The starting design is a 117-residue nanobody that finds no reliable resting place on its target, a glutaredoxin family protein from Actinomycetota. Every structure and binding effect described here is predicted by computation, not measured.

Target: MSEGDPRVVLVSRVGCHLCDDGREVVRAVAAARGVGWSEVDVDADPELLRRFSDKVPVVLVDGVERDFGRLDAGRLTEALAGRRWWRRRRA

Starting nanobody: EVQLVESGGGLVQPGRSLTLSCAASGSIFYIRGMGWYRQAPGKQRELVAAIQHGGRYYADSVKGRFTISRDNAKNSIYLQMNSLRPEDTALYYCARLGFTPDEYIYWGQGTQVTVSS

Modelled complex:
């Protein structure tokens, strides 16, 4: 199901007030840009927990971490405009 | 722990097709960028194709001939290689991209594609 995957993923934790604030930022920017988003629980996945437990909320755009903590609408908007950094990575 | 297993390589004549497959382990496959790299003897490993949330990238040398696809239900990506040329001969690696540029890219063991008469 490749076409249904949202560009923006919010990594969050249940009972996290900063995550609540971040969710509103993601919702508003995604709506304004016409892009899909989803939310995943950092505690429900061992890999997410290992990588992001101390950083939530984390926003991923196109699978790449672009912001964490106090999420910012401007930074997320810029991230949605730029998508090319990983194309320059060498193995 | 992440494991990537490539398959589908082989010896084919120029102009023919092959489909490579890569099965990945992990519970959050769908949020990860995935790609195919290749390395010919004596050359640097190069990115051939990548797929990320509906976005796709192809190296100029393979555009129009190769197609990357993803099946999230099977935790797999594929590389359809058409109109193969001798210069496509290489060891092809499935790769899982990190969440940041500085993060380690996970590689499989590779599958050999040889295109010759």
């Amino acid at each position: 199901m490749s076409e249904g995957d949202p560009r923006v993923v919010l990594v969050s934790r249940v009972g996290c007030h900063l995550c609540d604030d971040g969710r509103e930022v993601v919702r508003a920017v995604a709506a304004a840009r016409g892009v899909g988003w989803s939310e995943v629980d950092v505690d429900a996945d061992p890999e997410l927990l290992r990588r992001f437990s101390d950083k939530v909320p984390v926003v991923l755009v196109d699978g790449v971490e672009r912001d964490f903590g106090r999420l910012d609408a401007g930074r997320l908007t810029e991230a949605l405009a730029g998508r090319r950094w990983w194309r320059r990575r060498r193995a | 722990e992440v494991q990537l297993v490539e398959s589908g390589g082989g010896l084919v004549q120029p102009g023919r097709s092959l489909t490579l497959s890569c099965a990945a382990s992990g519970s959050i496959f769908y949020i990860r960028g995935m790609g195919w790299y290749r390395q010919a003897p004596g050359k640097q490993r190069e990115l051939v194709a990548a797929i990320q949330h509906g976005g796709r990238y192809y190296a100029d040398s393979v555009k129009g001939r190769f197609t990357i696809s993803r099946d999230n239900a099977k935790n797999s990506i594929y590389l359809q290689m058409n109109s193969l040329r001798p210069e496509d001969t290489a060891l092809y690696y499935c790769a899982r991209l990190g969440f940041t540029p500085d993060e380690y890219i996970y590689w499989g063991q590779g599958t050999q594609v040889t295109v010759s008469s």

Numbering runs sequentially along each chain, not by an antibody scheme. Mutations are always in the binder, and the residues they touch are the target's. Each design is built from and compared with the best so far, the incumbent.

Problem. Y57, in CDR2, has no assignable partner while the nanobody is unplaced. What does removing its hydroxyl with Y57F do?

Solution. Computed binding is essentially unchanged. The nanobody still has no settled position, and Y57 stays.

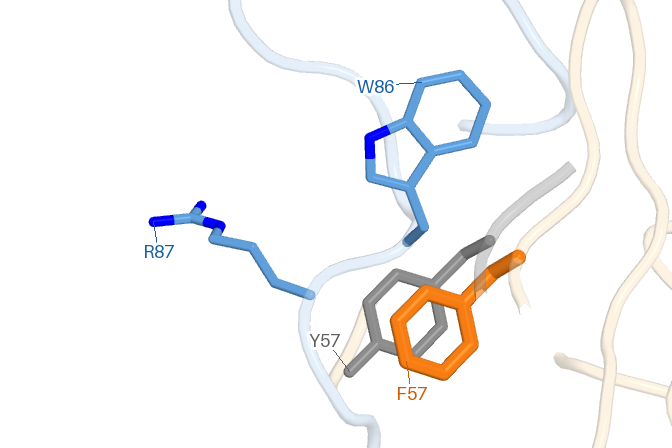
Y57F near target W86 and R87, with the old side chain gray, the new one orange and target residues blue. Here and below, any dashes link polar atoms that lie close in one sampled model; the text follows the consensus of the predictions, so the two can differ.

Problem. H53, also in CDR2, likewise has no defined contacts. How does H53N fare?

Solution. Computed binding goes up, making this design the incumbent. A definite pose emerges, with N53 lying against target P6, R7 and D62 and hydrogen-bonding to the backbone of the first two. A compact amide probably fits this loop better than a ring.

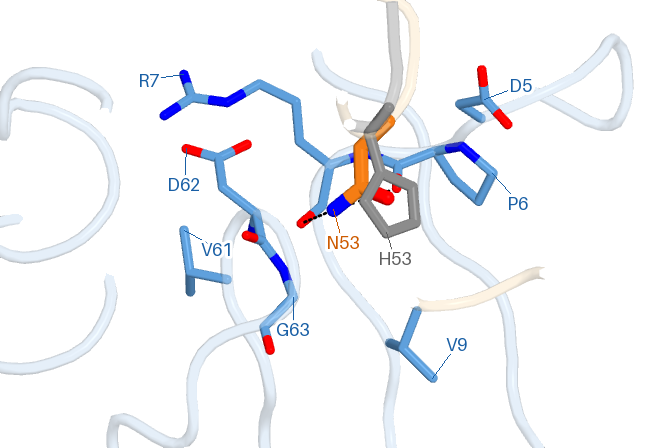
H53N beside target P6, R7 and D62.

Problem. G55 in CDR2 grazes target R84 and W86. In CDR3, F99 rests on R51, F52 and L60 and pairs backbones with E65, while P101 meets V64. What follows from G55Q, F99P and P101M?

Solution. The calculation strongly disfavors the trio, and the pose becomes uncertain. Proline at 99 lacks both the aromatic ring and a backbone NH, a plausible cause, though no mutation is isolated.

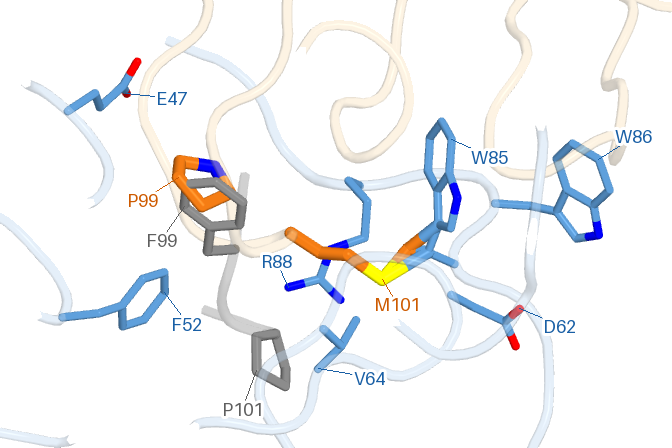
F99P and P101M with target F52, V64 and R88.

Problem. N53 holds the backbone of target P6 and R7 and touches D62. What happens with the similarly shaped N53D?

Solution. Computed binding falls steeply, and no dependable pose remains. Aspartate's side chain cannot donate a hydrogen bond, and its charge is probably repelled by target D5 and D62. N53 is kept.

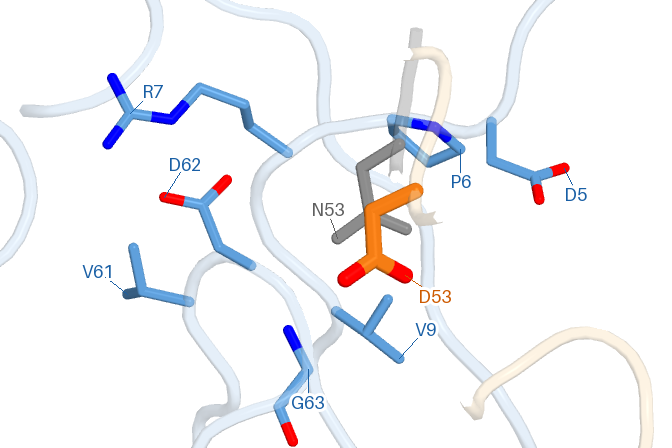
N53D among target D5, P6, R7 and D62.

Problem. R32 in CDR1 forms a salt bridge with target E47. Q52 in CDR2 hydrogen-bonds with D62, R84 and W85 and touches W86, and P101 sits on V64. How do R32Y, Q52A and P101F compare?

Solution. Computed binding rises sharply, and all three are carried forward. In a shifted pose, Y32 brushes E47 and L48, A52 lies against D62 and W85, and F101 meets R88. Binder Y37, R45 and A50 gain contacts with target R89, A91 and W85, respectively. The combination may seat the target's C-terminal tail better, but the credit cannot be divided.

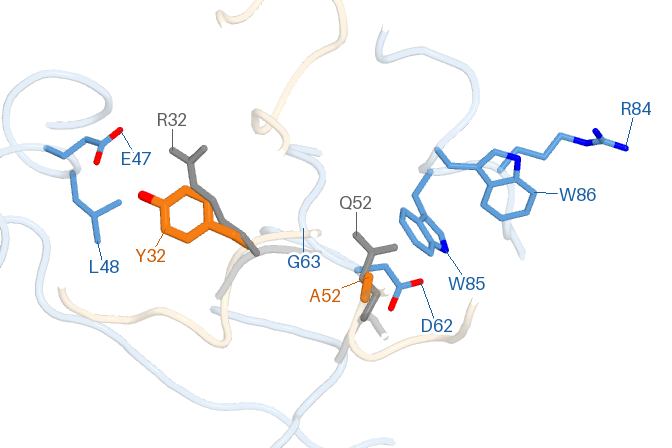
Q52A and R32Y with target E47, L48, D62 and W85.

Problem. Y104 in CDR3 makes no lasting contact with the target. What is the effect of Y104A?

Solution. It is disfavored by the calculation, so Y104 stays. A104 has no steady partner either, yet the pose moves. Binder S27, Y37 and R45 lose contacts while A50, R70 and L97 gain some. Direct contacts at 104 cannot explain this; perhaps the tyrosine supports the shape of CDR3.

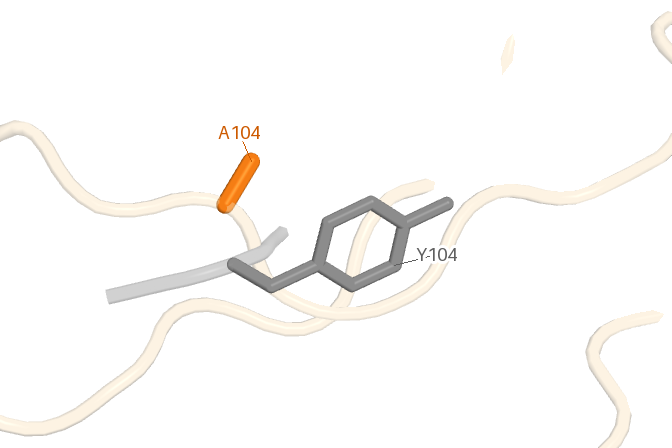
Y104A, with the old binder laid onto the new pose and no target residue close enough to draw.

Problem. In CDR3, R96 forms a salt bridge with target E47, and F99 now nestles against L48, F52 and L60. What comes of R96N with F99V?

Solution. Computed binding drops a long way, and the nanobody can no longer be placed reliably. Losing the charge pair, shrinking the hydrophobic side chain, or both could be responsible.

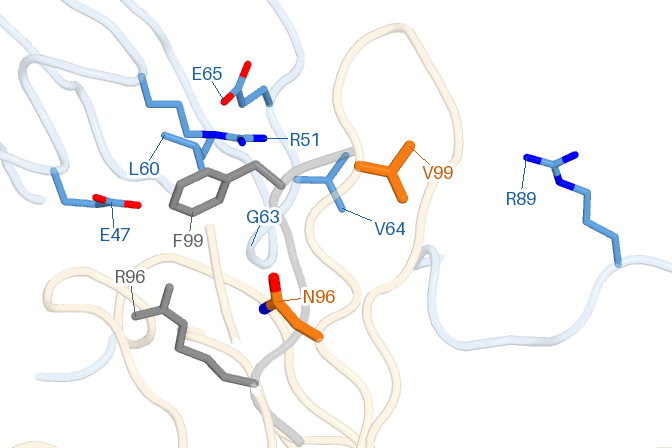
F99V and R96N near target E47, R51, L60 and E65.

Problem. N53 lies along target D5, P6 and R7, bonded to the P6 backbone, and F101 leans on R88. Where do N53Y and F101R lead?

Solution. The calculation heavily disfavors them. Y53 touches R7, V9 and D62 without that hydrogen bond, R101 only skims R89, and binder Y30 loses target P6 and S38. Tyrosine may be too bulky here, and arginine may be unwelcome beside an arginine-rich tail.

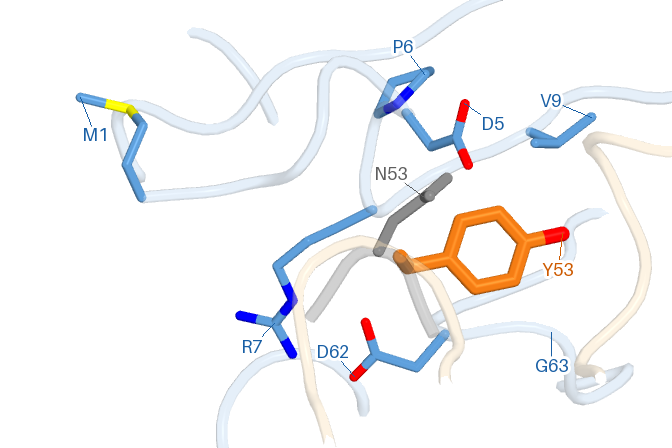
N53Y with target P6, R7, V9 and D62.

Problem. N53 has the same loop contacts, and L97 in CDR3 rests against target R89. What do N53K and L97D do together?

Solution. Computed binding goes far down, leaving no trustworthy pose. Lysine may be too long to replace asparagine's backbone bond, and aspartate gives up leucine's nonpolar surface. Their effects cannot be separated.

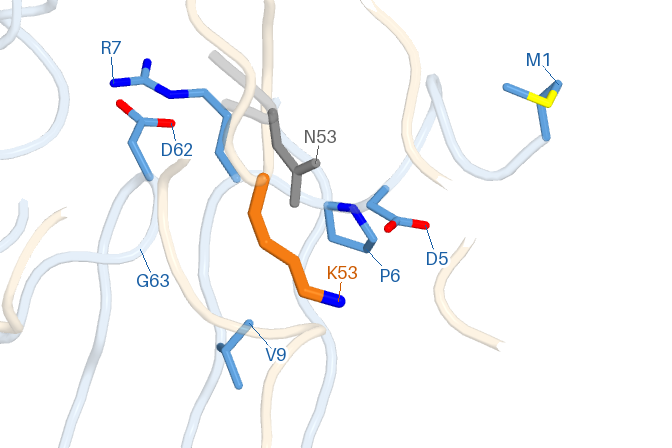
N53K near target D5, P6, R7 and D62.

Problem. F99 contacts target L48, F52 and L60, with its backbone bonded to that of E65. What does adding a hydroxyl through F99Y do?

Solution. This single mutation is strongly disfavored by the calculation. The pose shifts, Y99 lies against E65 instead of the hydrophobic patch, and binder Y30 and Y37 lose hydrogen bonds. The patch likely offers neither room nor a polar partner for the hydroxyl.

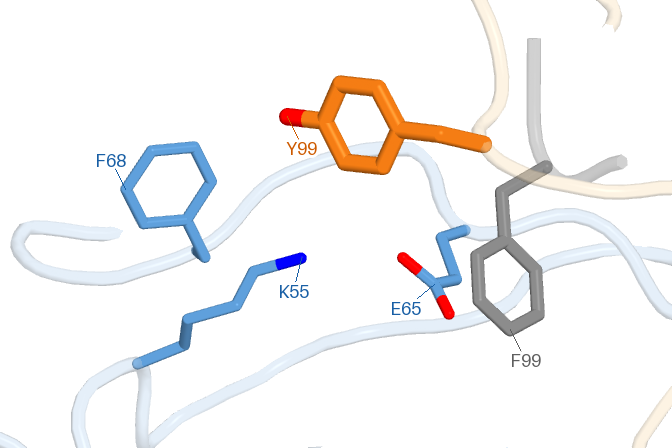
F99Y with target K55, E65 and F68, the old binder laid onto the new pose.

Problem. The backbone of G54 in CDR2 hydrogen-bonds to target D62 and R83. F99 occupies its patch, and neighboring T100 lightly touches E65. How do G54R, F99T and T100Y fare?

Solution. There is a large fall in computed binding. In an altered pose, R54 meets P6, T99 meets E65, and Y100 takes over the E65 backbone bond while touching R66 and R88. These contacts apparently cannot replace those of G54 and F99, although the blame cannot be assigned to one mutation.

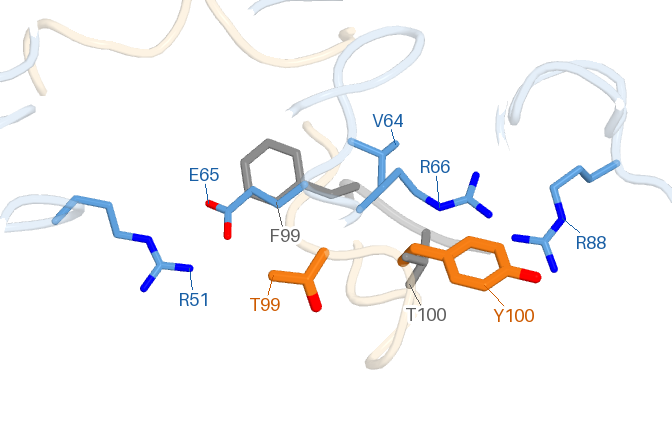
F99T and T100Y with target E65, R66 and R88, the old binder laid onto the new pose.

Problem. R56 in CDR2 makes only glancing contact with target M1 and W85, while L97 rests on R89. What results from R56T and L97W?

Solution. The calculation favors the pair, and both join the incumbent. W97 keeps R89 and adds W85 and W86, whereas T56 merely grazes W85. Binder L47, R70 and T100 gain contacts with target R90, D5 and R89, respectively, as some others lapse. The broad indole against the tail is a likely contributor, but removing a positive charge at 56 may also help.

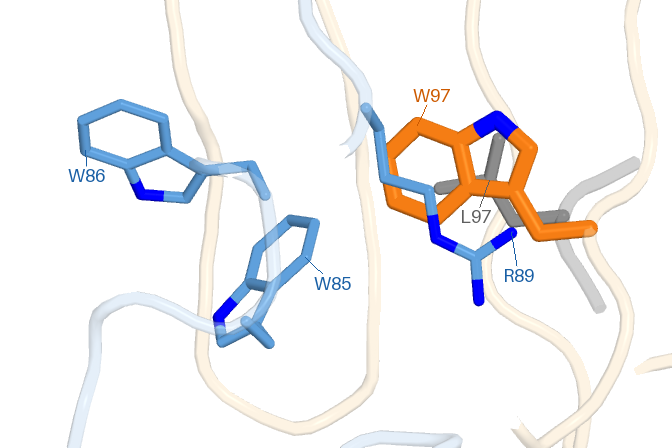
L97W beside target W85, W86 and R89.

Problem. T100 now hydrogen-bonds through its backbone to target R89. What happens when T100V swaps its hydroxyl for a methyl?

Solution. Computed binding goes down, and T100 is retained. V100 loses the bond and only brushes R51, E65 and R89. Because that bond comes from the backbone, the hydroxyl may act indirectly, by positioning the loop.

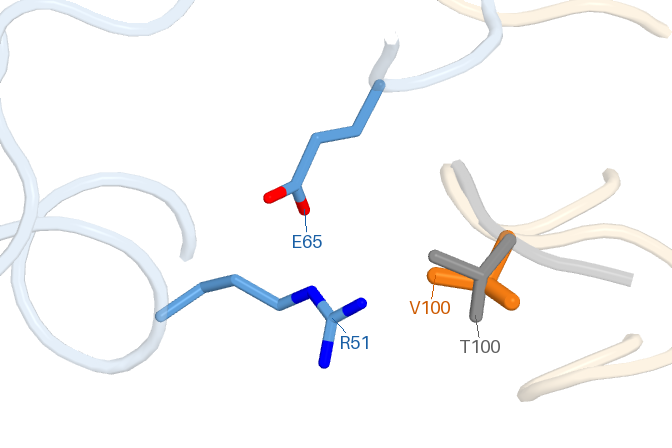
T100V near target R51 and E65.

Problem. G55 just reaches target W85, and T100 holds R89. How does a design with G55W and T100H compare?

Solution. Its computed binding is much lower. W55 lies on D62 and W86, and H100 hydrogen-bonds to E65, but binder Y30, N53 and G54 lose their bonds to target S38, P6 and D62. Extra bulk at either site may pull the loops out of alignment.

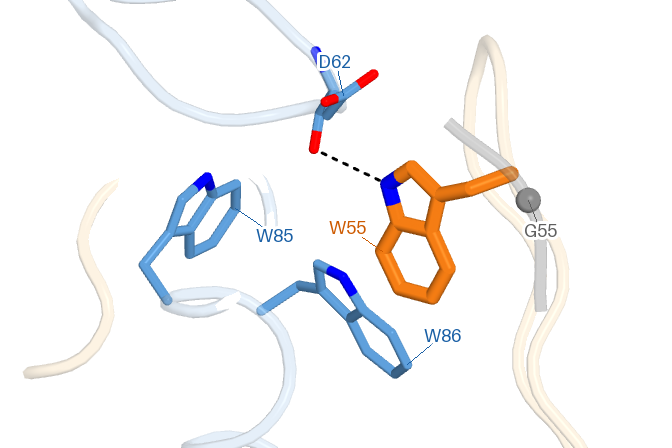
G55W with target D62, W85 and W86.

Problem. G54 bonds to target D62 and R83, and F101 lies across V64, R88 and R89. What is the effect of G54W with F101D?

Solution. The calculation disfavors this design by a wide margin. W54 touches R7, D62, G63 and W85, and D101 forms salt bridges with R88 and R89, but binder Y30 and N53 lose hydrogen bonds. Tryptophan may distort the CDR2 turn, and charge pairs may not repay the lost aromatic packing.

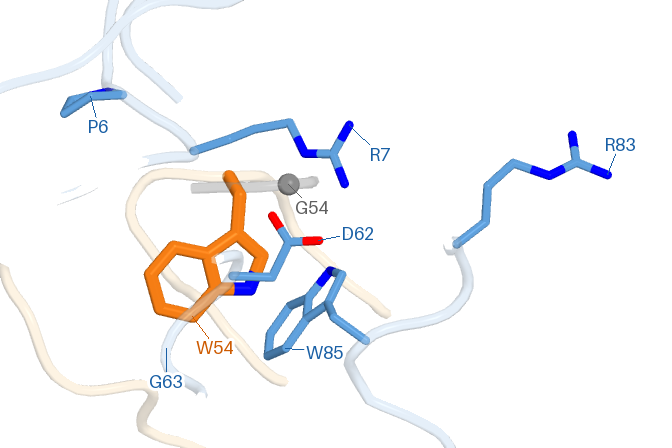
G54W among target R7, D62, G63 and W85.

Problem. Y30 in CDR1 hydrogen-bonds to target S38, and T100 to R89. What follows from Y30L and T100Y?

Solution. Computed binding declines sharply, so the incumbent stands. L30 finds no steady partner, Y100 bonds to K55 and E65, and binder F99 loses target L48. The missing S38 bond or a displaced CDR3 could each contribute.

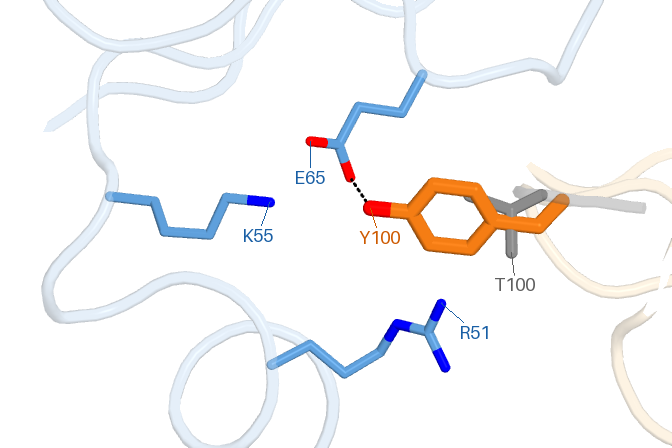
T100Y near target R51, K55 and E65.

The best design overall carries R32Y, Q52A, H53N, R56T, L97W and P101F. Its computed binding is far above that of the start, and its predicted interface is well defined.

Final nanobody: EVQLVESGGGLVQPGRSLTLSCAASGSIFYIYGMGWYRQAPGKQRELVAAIANGGTYYADSVKGRFTISRDNAKNSIYLQMNSLRPEDTALYYCARWGFTFDEYIYWGQGTQVTVSS

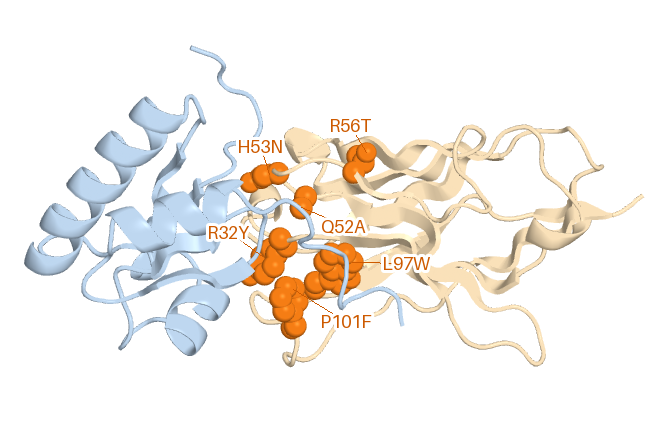
The whole final complex, with the target pale blue, the binder pale orange and side chains that differ from the start as orange spheres.

The predictions favor a binder with phenylalanine at 99, set against target L48, F52 and L60, with binder I31 sharing that patch. At 53 they favor asparagine, small, neutral and able to bond to the backbone of target P6. Single mutations support both 53 and 99, as well as threonine at 100 and tyrosine at 104.

Along the target's tail, the favored design places aromatic W97 and F101 and a small A52, though these choices are supported only in combinations. Polar contacts complete the modelled interface: binder Y32 and R96 with target E47, binder E103 with target R51, binder R70 with target D5, and binder Y30 with target S38.

The predictions argue against a hydroxyl on the ring at 99, a negative charge at 53, and trimming Y104 to alanine merely because it lacks a partner. On the weaker evidence of combined mutations, they also discourage smaller residues at 99, larger ones at 53 or 100, charge at 101, and bulky replacements for the glycines at 54 and 55.